# Binding a mixed polar and hydrophobic face of chorismate mutase

The target, a chorismate mutase from Bacillales, presents a helical surface where hydrophobic side chains lie among acidic and basic ones. A binder must cover the greasy patches without stranding a charge or meeting it with one of the same sign.

Target sequence: MENINLEDVRNSIDQVDSELMKLLSKRFELTEKVGIYKAANNLMAQDTIRESEKFDKLILLSEKNGLNSEYALKIFRCIMDMAISRHQEIQGGIRGTETSNGQPDVGTGNLTPHS

Starting binder, a helical miniprotein of 94 residues: SPYEKLLAHNQALLDTFDLAPRTEREIRRDQRRIRAFQKAHEERLARIERGEFGGSEAEKFANKQAAARDEGDFNHEIHVNIAKYRRLGLERAQ

All structures and outcomes here are model predictions, and none comes from an experiment. Each trial mutates the best binder so far, called the parent sequence. Mutations come in groups, so explanations are inferences.

## Helix 3 and the target's Met44 loop

Trial 1 makes variant F61Y, A83S and R86Y, whose predicted affinity is far lower than that of the parent sequence. Originally, Phe61 rests on the target's Met44, Gln91 and Arg95, Ala83 on its Ser69, and Arg86 pairs with its Glu63. The variant cannot be placed reliably, leaving the cause open.

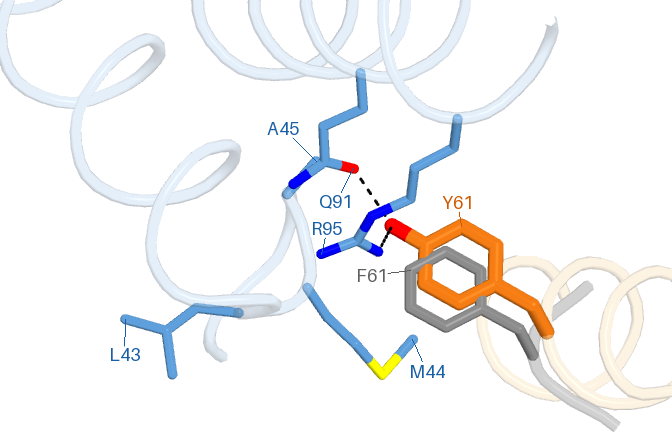
F61Y near target Met44, Gln91 and Arg95, with the old side chain gray, the new one orange and target residues blue. Only one of the repeated predictions is pictured each time, with dashes for its possible hydrogen bonds; the description keeps to bonds found in a majority of the models.

In trial 2, K64R and E71K sharply reduce predicted binding. Position 64 only grazes the target's Met44 either way. Lys71 still lies against target Thr48 but loses the hydrogen bond that Glu71 makes, plausibly because lysine cannot accept one.

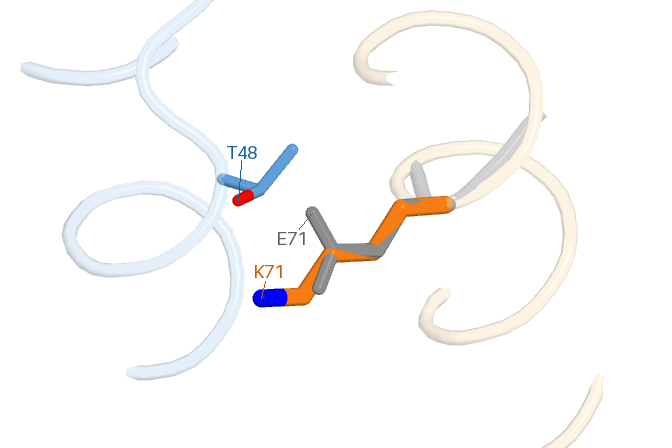
E71K beside target Thr48.

With P2L and R69T in trial 3, the binder likely ranks far below the parent sequence. Arg69 forms a salt bridge with target Asp81 and a backbone hydrogen bond with Gln46; short, neutral threonine keeps neither. Leu2 also gives up proline's contact with target Ile49.

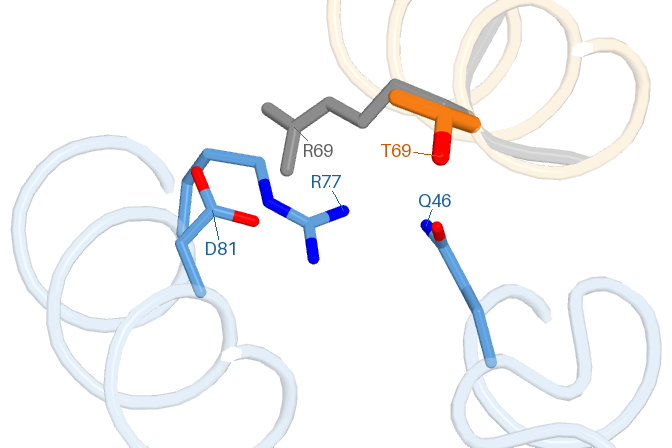
R69T with target Gln46, Arg77 and Asp81.

Introduced in trial 4, F61Y, R69K and V80A are a setback for predicted binding. Tyr61 trades its packing for a hydrogen bond to target Gln91, and Ala80 scarcely reaches target Leu73, which valine covers. Lys69 keeps the backbone bond but misses target Asp81, so positive charge alone seems insufficient.

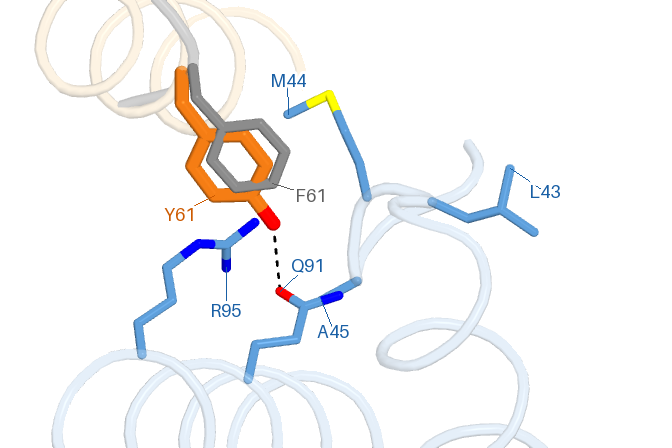
F61Y near target Met44, Gln91 and Arg95.

## The central patch around target Phe55 and Leu73

Predicted affinity following A68L and H76Y in trial 5 turns out higher. Leu68 packs against the target's Met44 and Thr48, which alanine only brushes. Tyr76 loses histidine's hydrogen bond to the backbone of target Leu73 but still lies against Phe55, Leu73, Lys74 and Arg77. Its larger ring may better cover these hydrophobic groups and long side-chain stems. Both mutations enter the parent sequence.

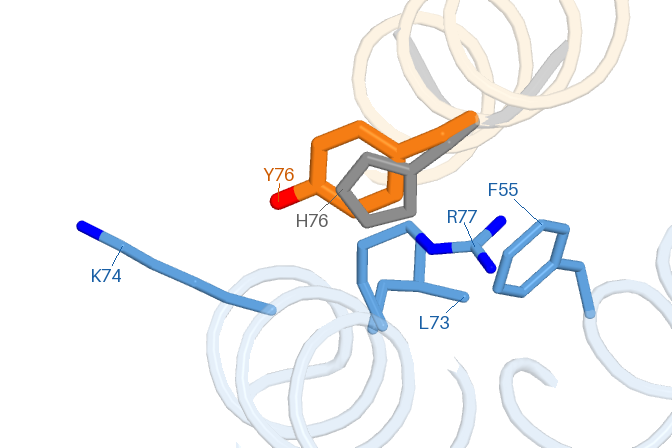
H76Y among target Phe55, Leu73, Lys74 and Arg77.

The computed verdict on trial 6, with E71A, Y76R and A83S, is greatly reduced binding. No dependable complex emerges. Alanine cannot keep Glu71's hydrogen bond to target Thr48, and Arg76 would bring positive charge toward the target's Lys74 and Arg77.

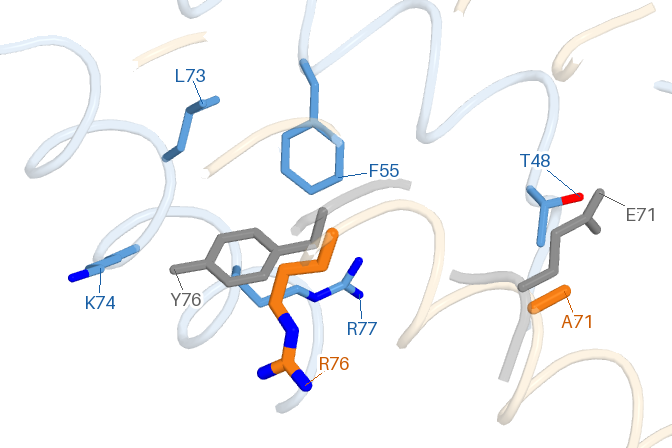
Y76R and E71A with target Thr48, Phe55, Lys74 and Arg77.

Trial 7's variant, K5I, L68V and Y76R, has far lower predicted affinity. Its placement is again uncertain. Besides replacing the central ring and shortening Leu68, it removes the charge that pairs Lys5 with target Asp56.

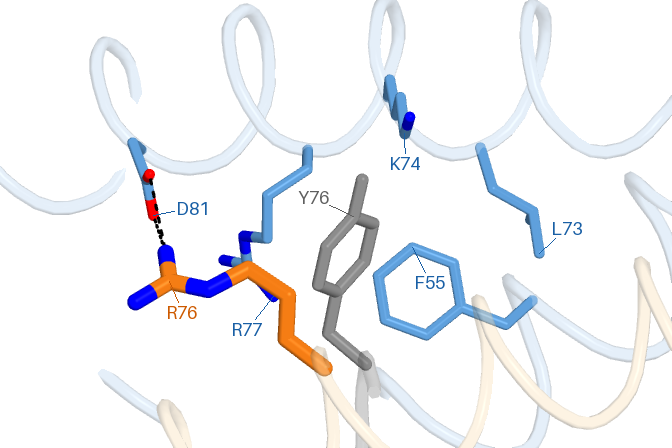
Y76R with target Phe55, Leu73, Lys74 and Arg77.

In trial 8, F61I and R87L strongly reduce modelled binding. Ile61 hardly reaches target Met44, where the phenyl ring packs, and Leu87 forfeits arginine's salt bridge with target Glu70. Hydrophobicity alone appears to replace neither shape nor charge.

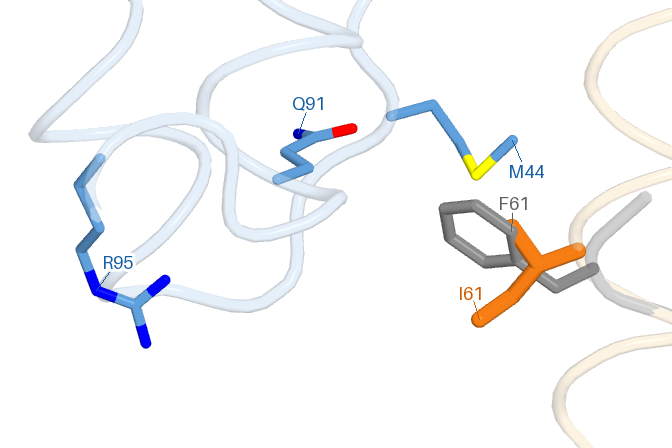
F61I near target Met44, Gln91 and Arg95.

With Y76P and H79V in trial 9, the binder likely ranks far below the parent sequence. The model finds no convincing arrangement. Proline tends to disrupt helices, and valine cannot reproduce His79's hydrogen bond to target Asp56.

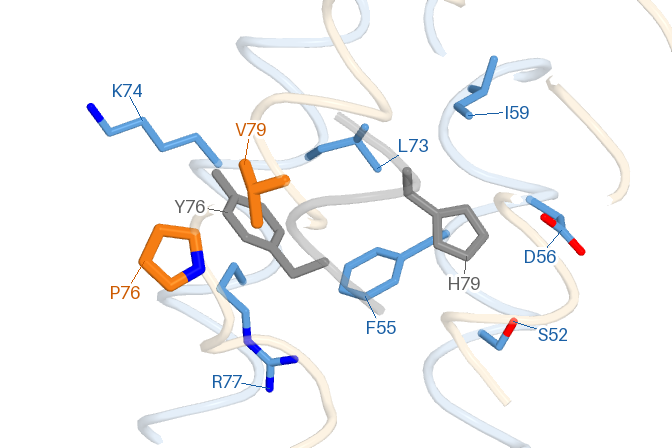
H79V and Y76P, laid onto the parent's pose, near target Ser52, Phe55, Asp56 and Leu73.

Introduced in trial 10, F61H, A83N and L90R are a setback for computed binding. His61 still packs on target Met44, and Arg90 gains a salt bridge with target Glu63. However, polar Asn83 loses alanine's close fit against the target's Ile59 and Ser69, which may outweigh that gain.

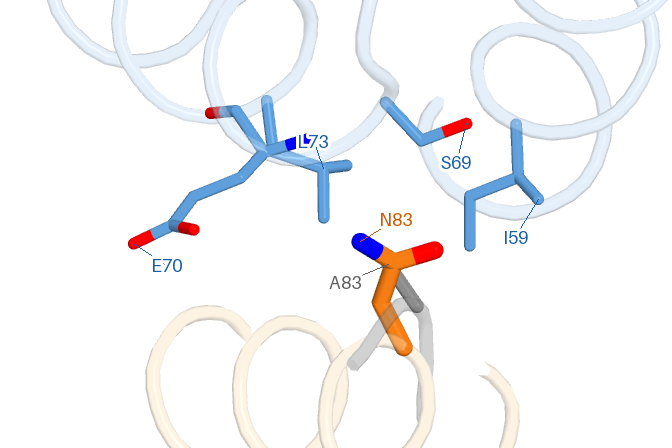
A83N with target Ile59, Ser69, Glu70 and Leu73.

Predicted affinity following E71Y, Y76M and K84R in trial 11 turns out much lower. The changes replace the carboxylate that bonds to target Thr48 and swap the central ring for a flexible chain. Without a trustworthy complex, their effects cannot be separated.

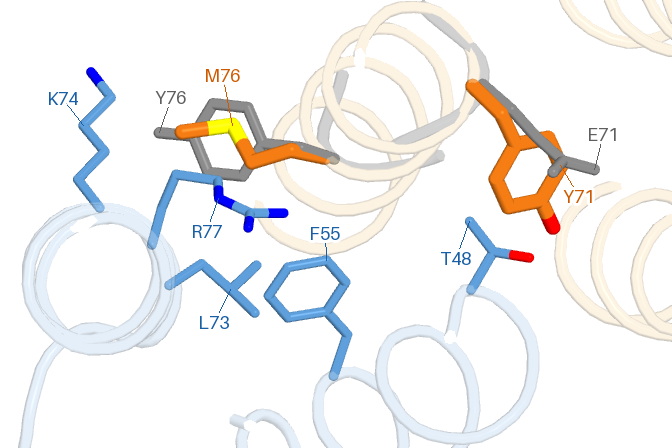
Y76M and E71Y with target Thr48, Phe55, Leu73 and Arg77.

## The flanks, from target Asp56 and Glu63 to Met44

The computed verdict on trial 12, with K5R, Q38R and L90R, is improved binding. Arg5 keeps lysine's salt bridge with target Asp56 and adds a hydrogen bond to Ser52, as its branched guanidinium allows. Arg90 packs and pairs with target Glu63, which leucine barely reaches. Position 38 makes no lasting contact either way. All three carry forward, suggesting that L90R was not the liability in trial 10.

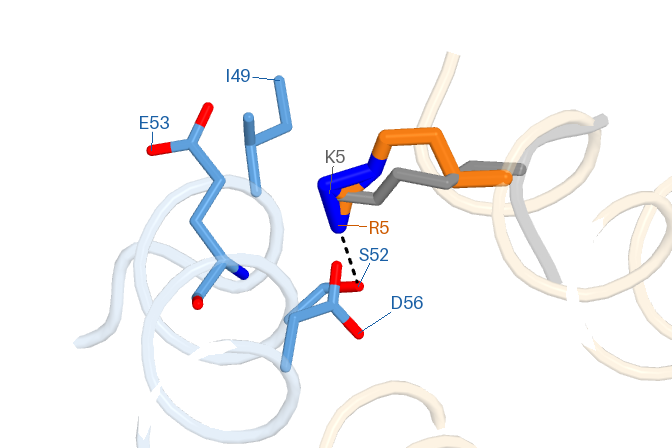
K5R beside target Ile49, Ser52, Glu53 and Asp56.

Trial 13's variant, Q65E, L68A and N75L, has higher predicted affinity. Glu65 leaves glutamine's partner, target Gln88, and settles against Met44 as the restored Ala68 withdraws. Position 75 remains marginal, while binder His79 gains hydrogen bonds to target Ser52. Some contacts are also lost, so a subtle reseating is only a possible explanation. This becomes the parent sequence, showing that Leu68 is dispensable in this setting.

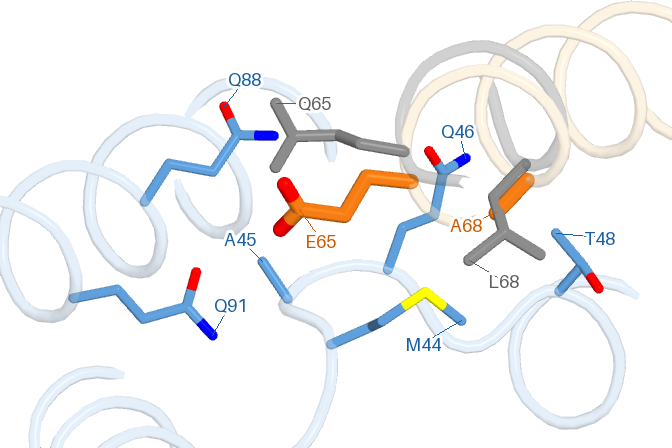
Q65E and L68A near target Met44, Gln46, Thr48 and Gln88.

## Along the target-facing side of helix 3

In trial 14, P2M, A83I and K84E greatly reduce predicted binding. Met2 and Ile83 both add packing, but Glu84 sets a negative charge beside target Glu70, where lysine rested. Binder Val80 also leaves target Leu73, and His79 loses its bonds to Ser52. Repulsion or crowding may be responsible.

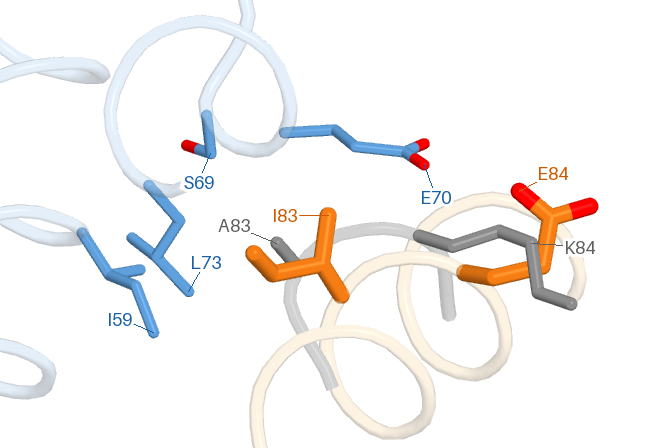
A83I and K84E with target Ile59, Ser69, Glu70 and Leu73.

With I27A, E65Q and Y76L in trial 15, the binder likely ranks far below the parent sequence. Leu76 retains the target's Phe55, Leu73 and Arg77 but misses Lys74, perhaps lacking tyrosine's reach. Gln65 slips off target Met44. Position 27 lies outside the interface, though it could affect the fold.

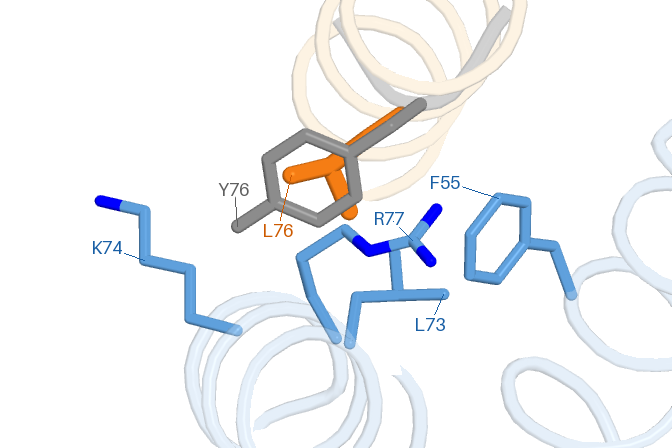
Y76L among target Phe55, Leu73, Lys74 and Arg77.

Introduced in trial 16, F61Y, E65N and H79E are a major setback for modelled binding. Tyr61 and Asn65 keep target Met44 and add hydrogen bonds to Gln91 and Gln88, respectively. Glu79, though, loses histidine's bonds to target Ser52 and Asp56 and confronts that aspartate with a like charge, the likeliest cost.

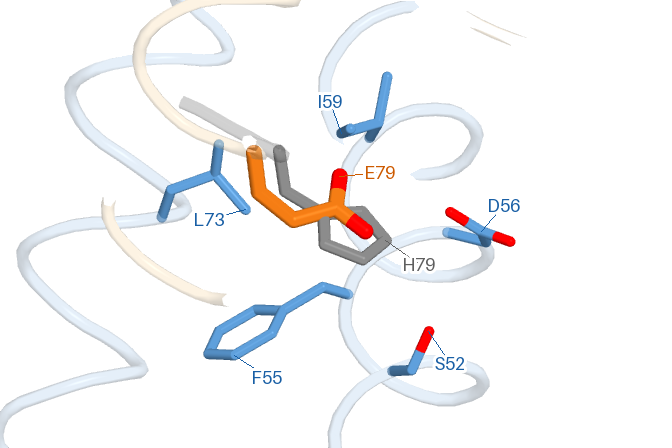
H79E with target Ser52, Phe55 and Asp56.

Predicted affinity following E71P, K84R and R90Y in trial 17 turns out far lower. Pro71 loses the hydrogen bond to target Thr48 and may distort the helix. Tyr90 touches target Glu63 but cannot form arginine's salt bridge. Arg84 preserves packing on target Glu70, while binder Arg69 parts from target Asp81.

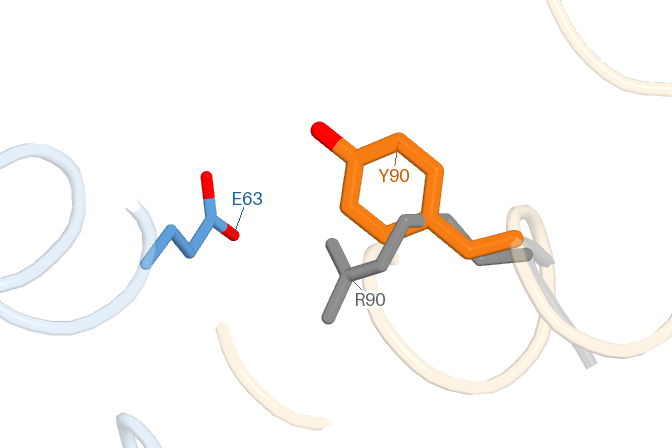
R90Y beside target Glu63.

The computed verdict on trial 18, with F61D, L75I and K84M, is much reduced binding. Ile75 gains contact with target Ser52, and Met84 still touches Glu70. Short, charged Asp61 abandons target Met44, as does binder Glu65, and Arg69 again loses target Asp81. This end of the interface appears to loosen.

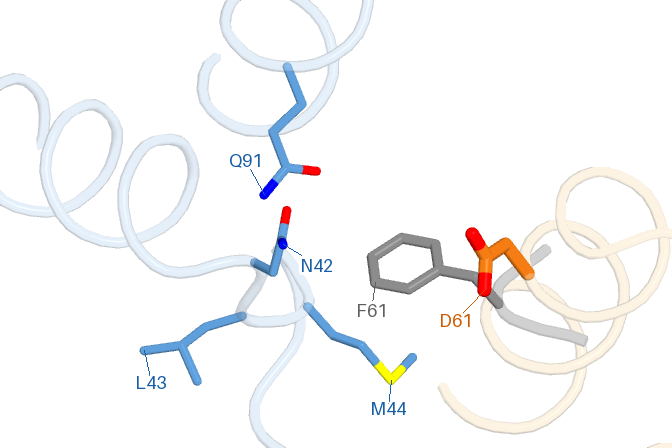
F61D near target Leu43, Met44 and Gln91.

## What the site asks of a binder

The best design comes from trial 13 and carries K5R, Q38R, Q65E, N75L, H76Y and L90R. It is predicted to bind far better than the starting binder, with a confidently modelled interface.

Final sequence: SPYERLLAHNQALLDTFDLAPRTEREIRRDQRRIRAFRKAHEERLARIERGEFGGSEAEKFANKEAAARDEGDFLYEIHVNIAKYRRLGRERAQ

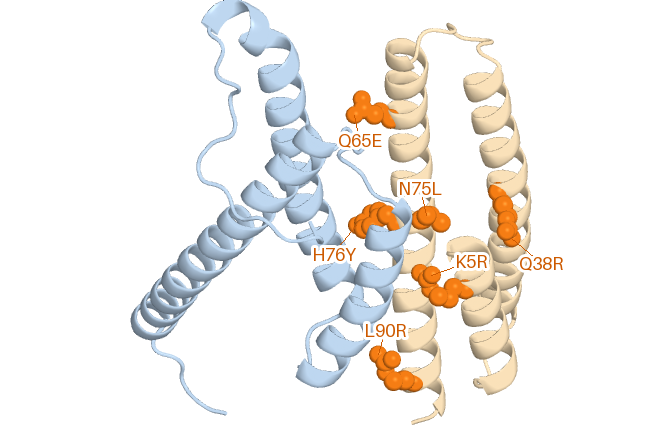
The final complex, with the target pale blue, the binder pale orange and side chains that differ from the start as orange spheres.

No mutation is tested alone, but the predictions favor a consistent pattern. At the center, they favor tyrosine at binder position 76 against the target's Phe55, Leu73, Lys74 and Arg77, flanked by Val80 on Leu73 and a small Ala83 against Ile59 and Ser69. At one end, binder Phe61 and Glu65 cover target Met44.

Around this packing, the predictions favor matched polar partners. Binder Glu71 bonds to target Thr48, His79 to Ser52 and Asp56, and His9 to Asp56. Binder arginines meet the target's acids: Arg5 with Asp56, Arg69 with Asp81, Arg86 and Arg90 with Glu63, and Arg87 with Glu70.

The predictions disfavor variants that put acids at binder positions 79 or 84, insert proline at 71 or 76, remove these salt bridges, or replace Phe61, Glu71, Tyr76 or Ala83. Extra packing or hydrogen bonds elsewhere do not rescue those designs.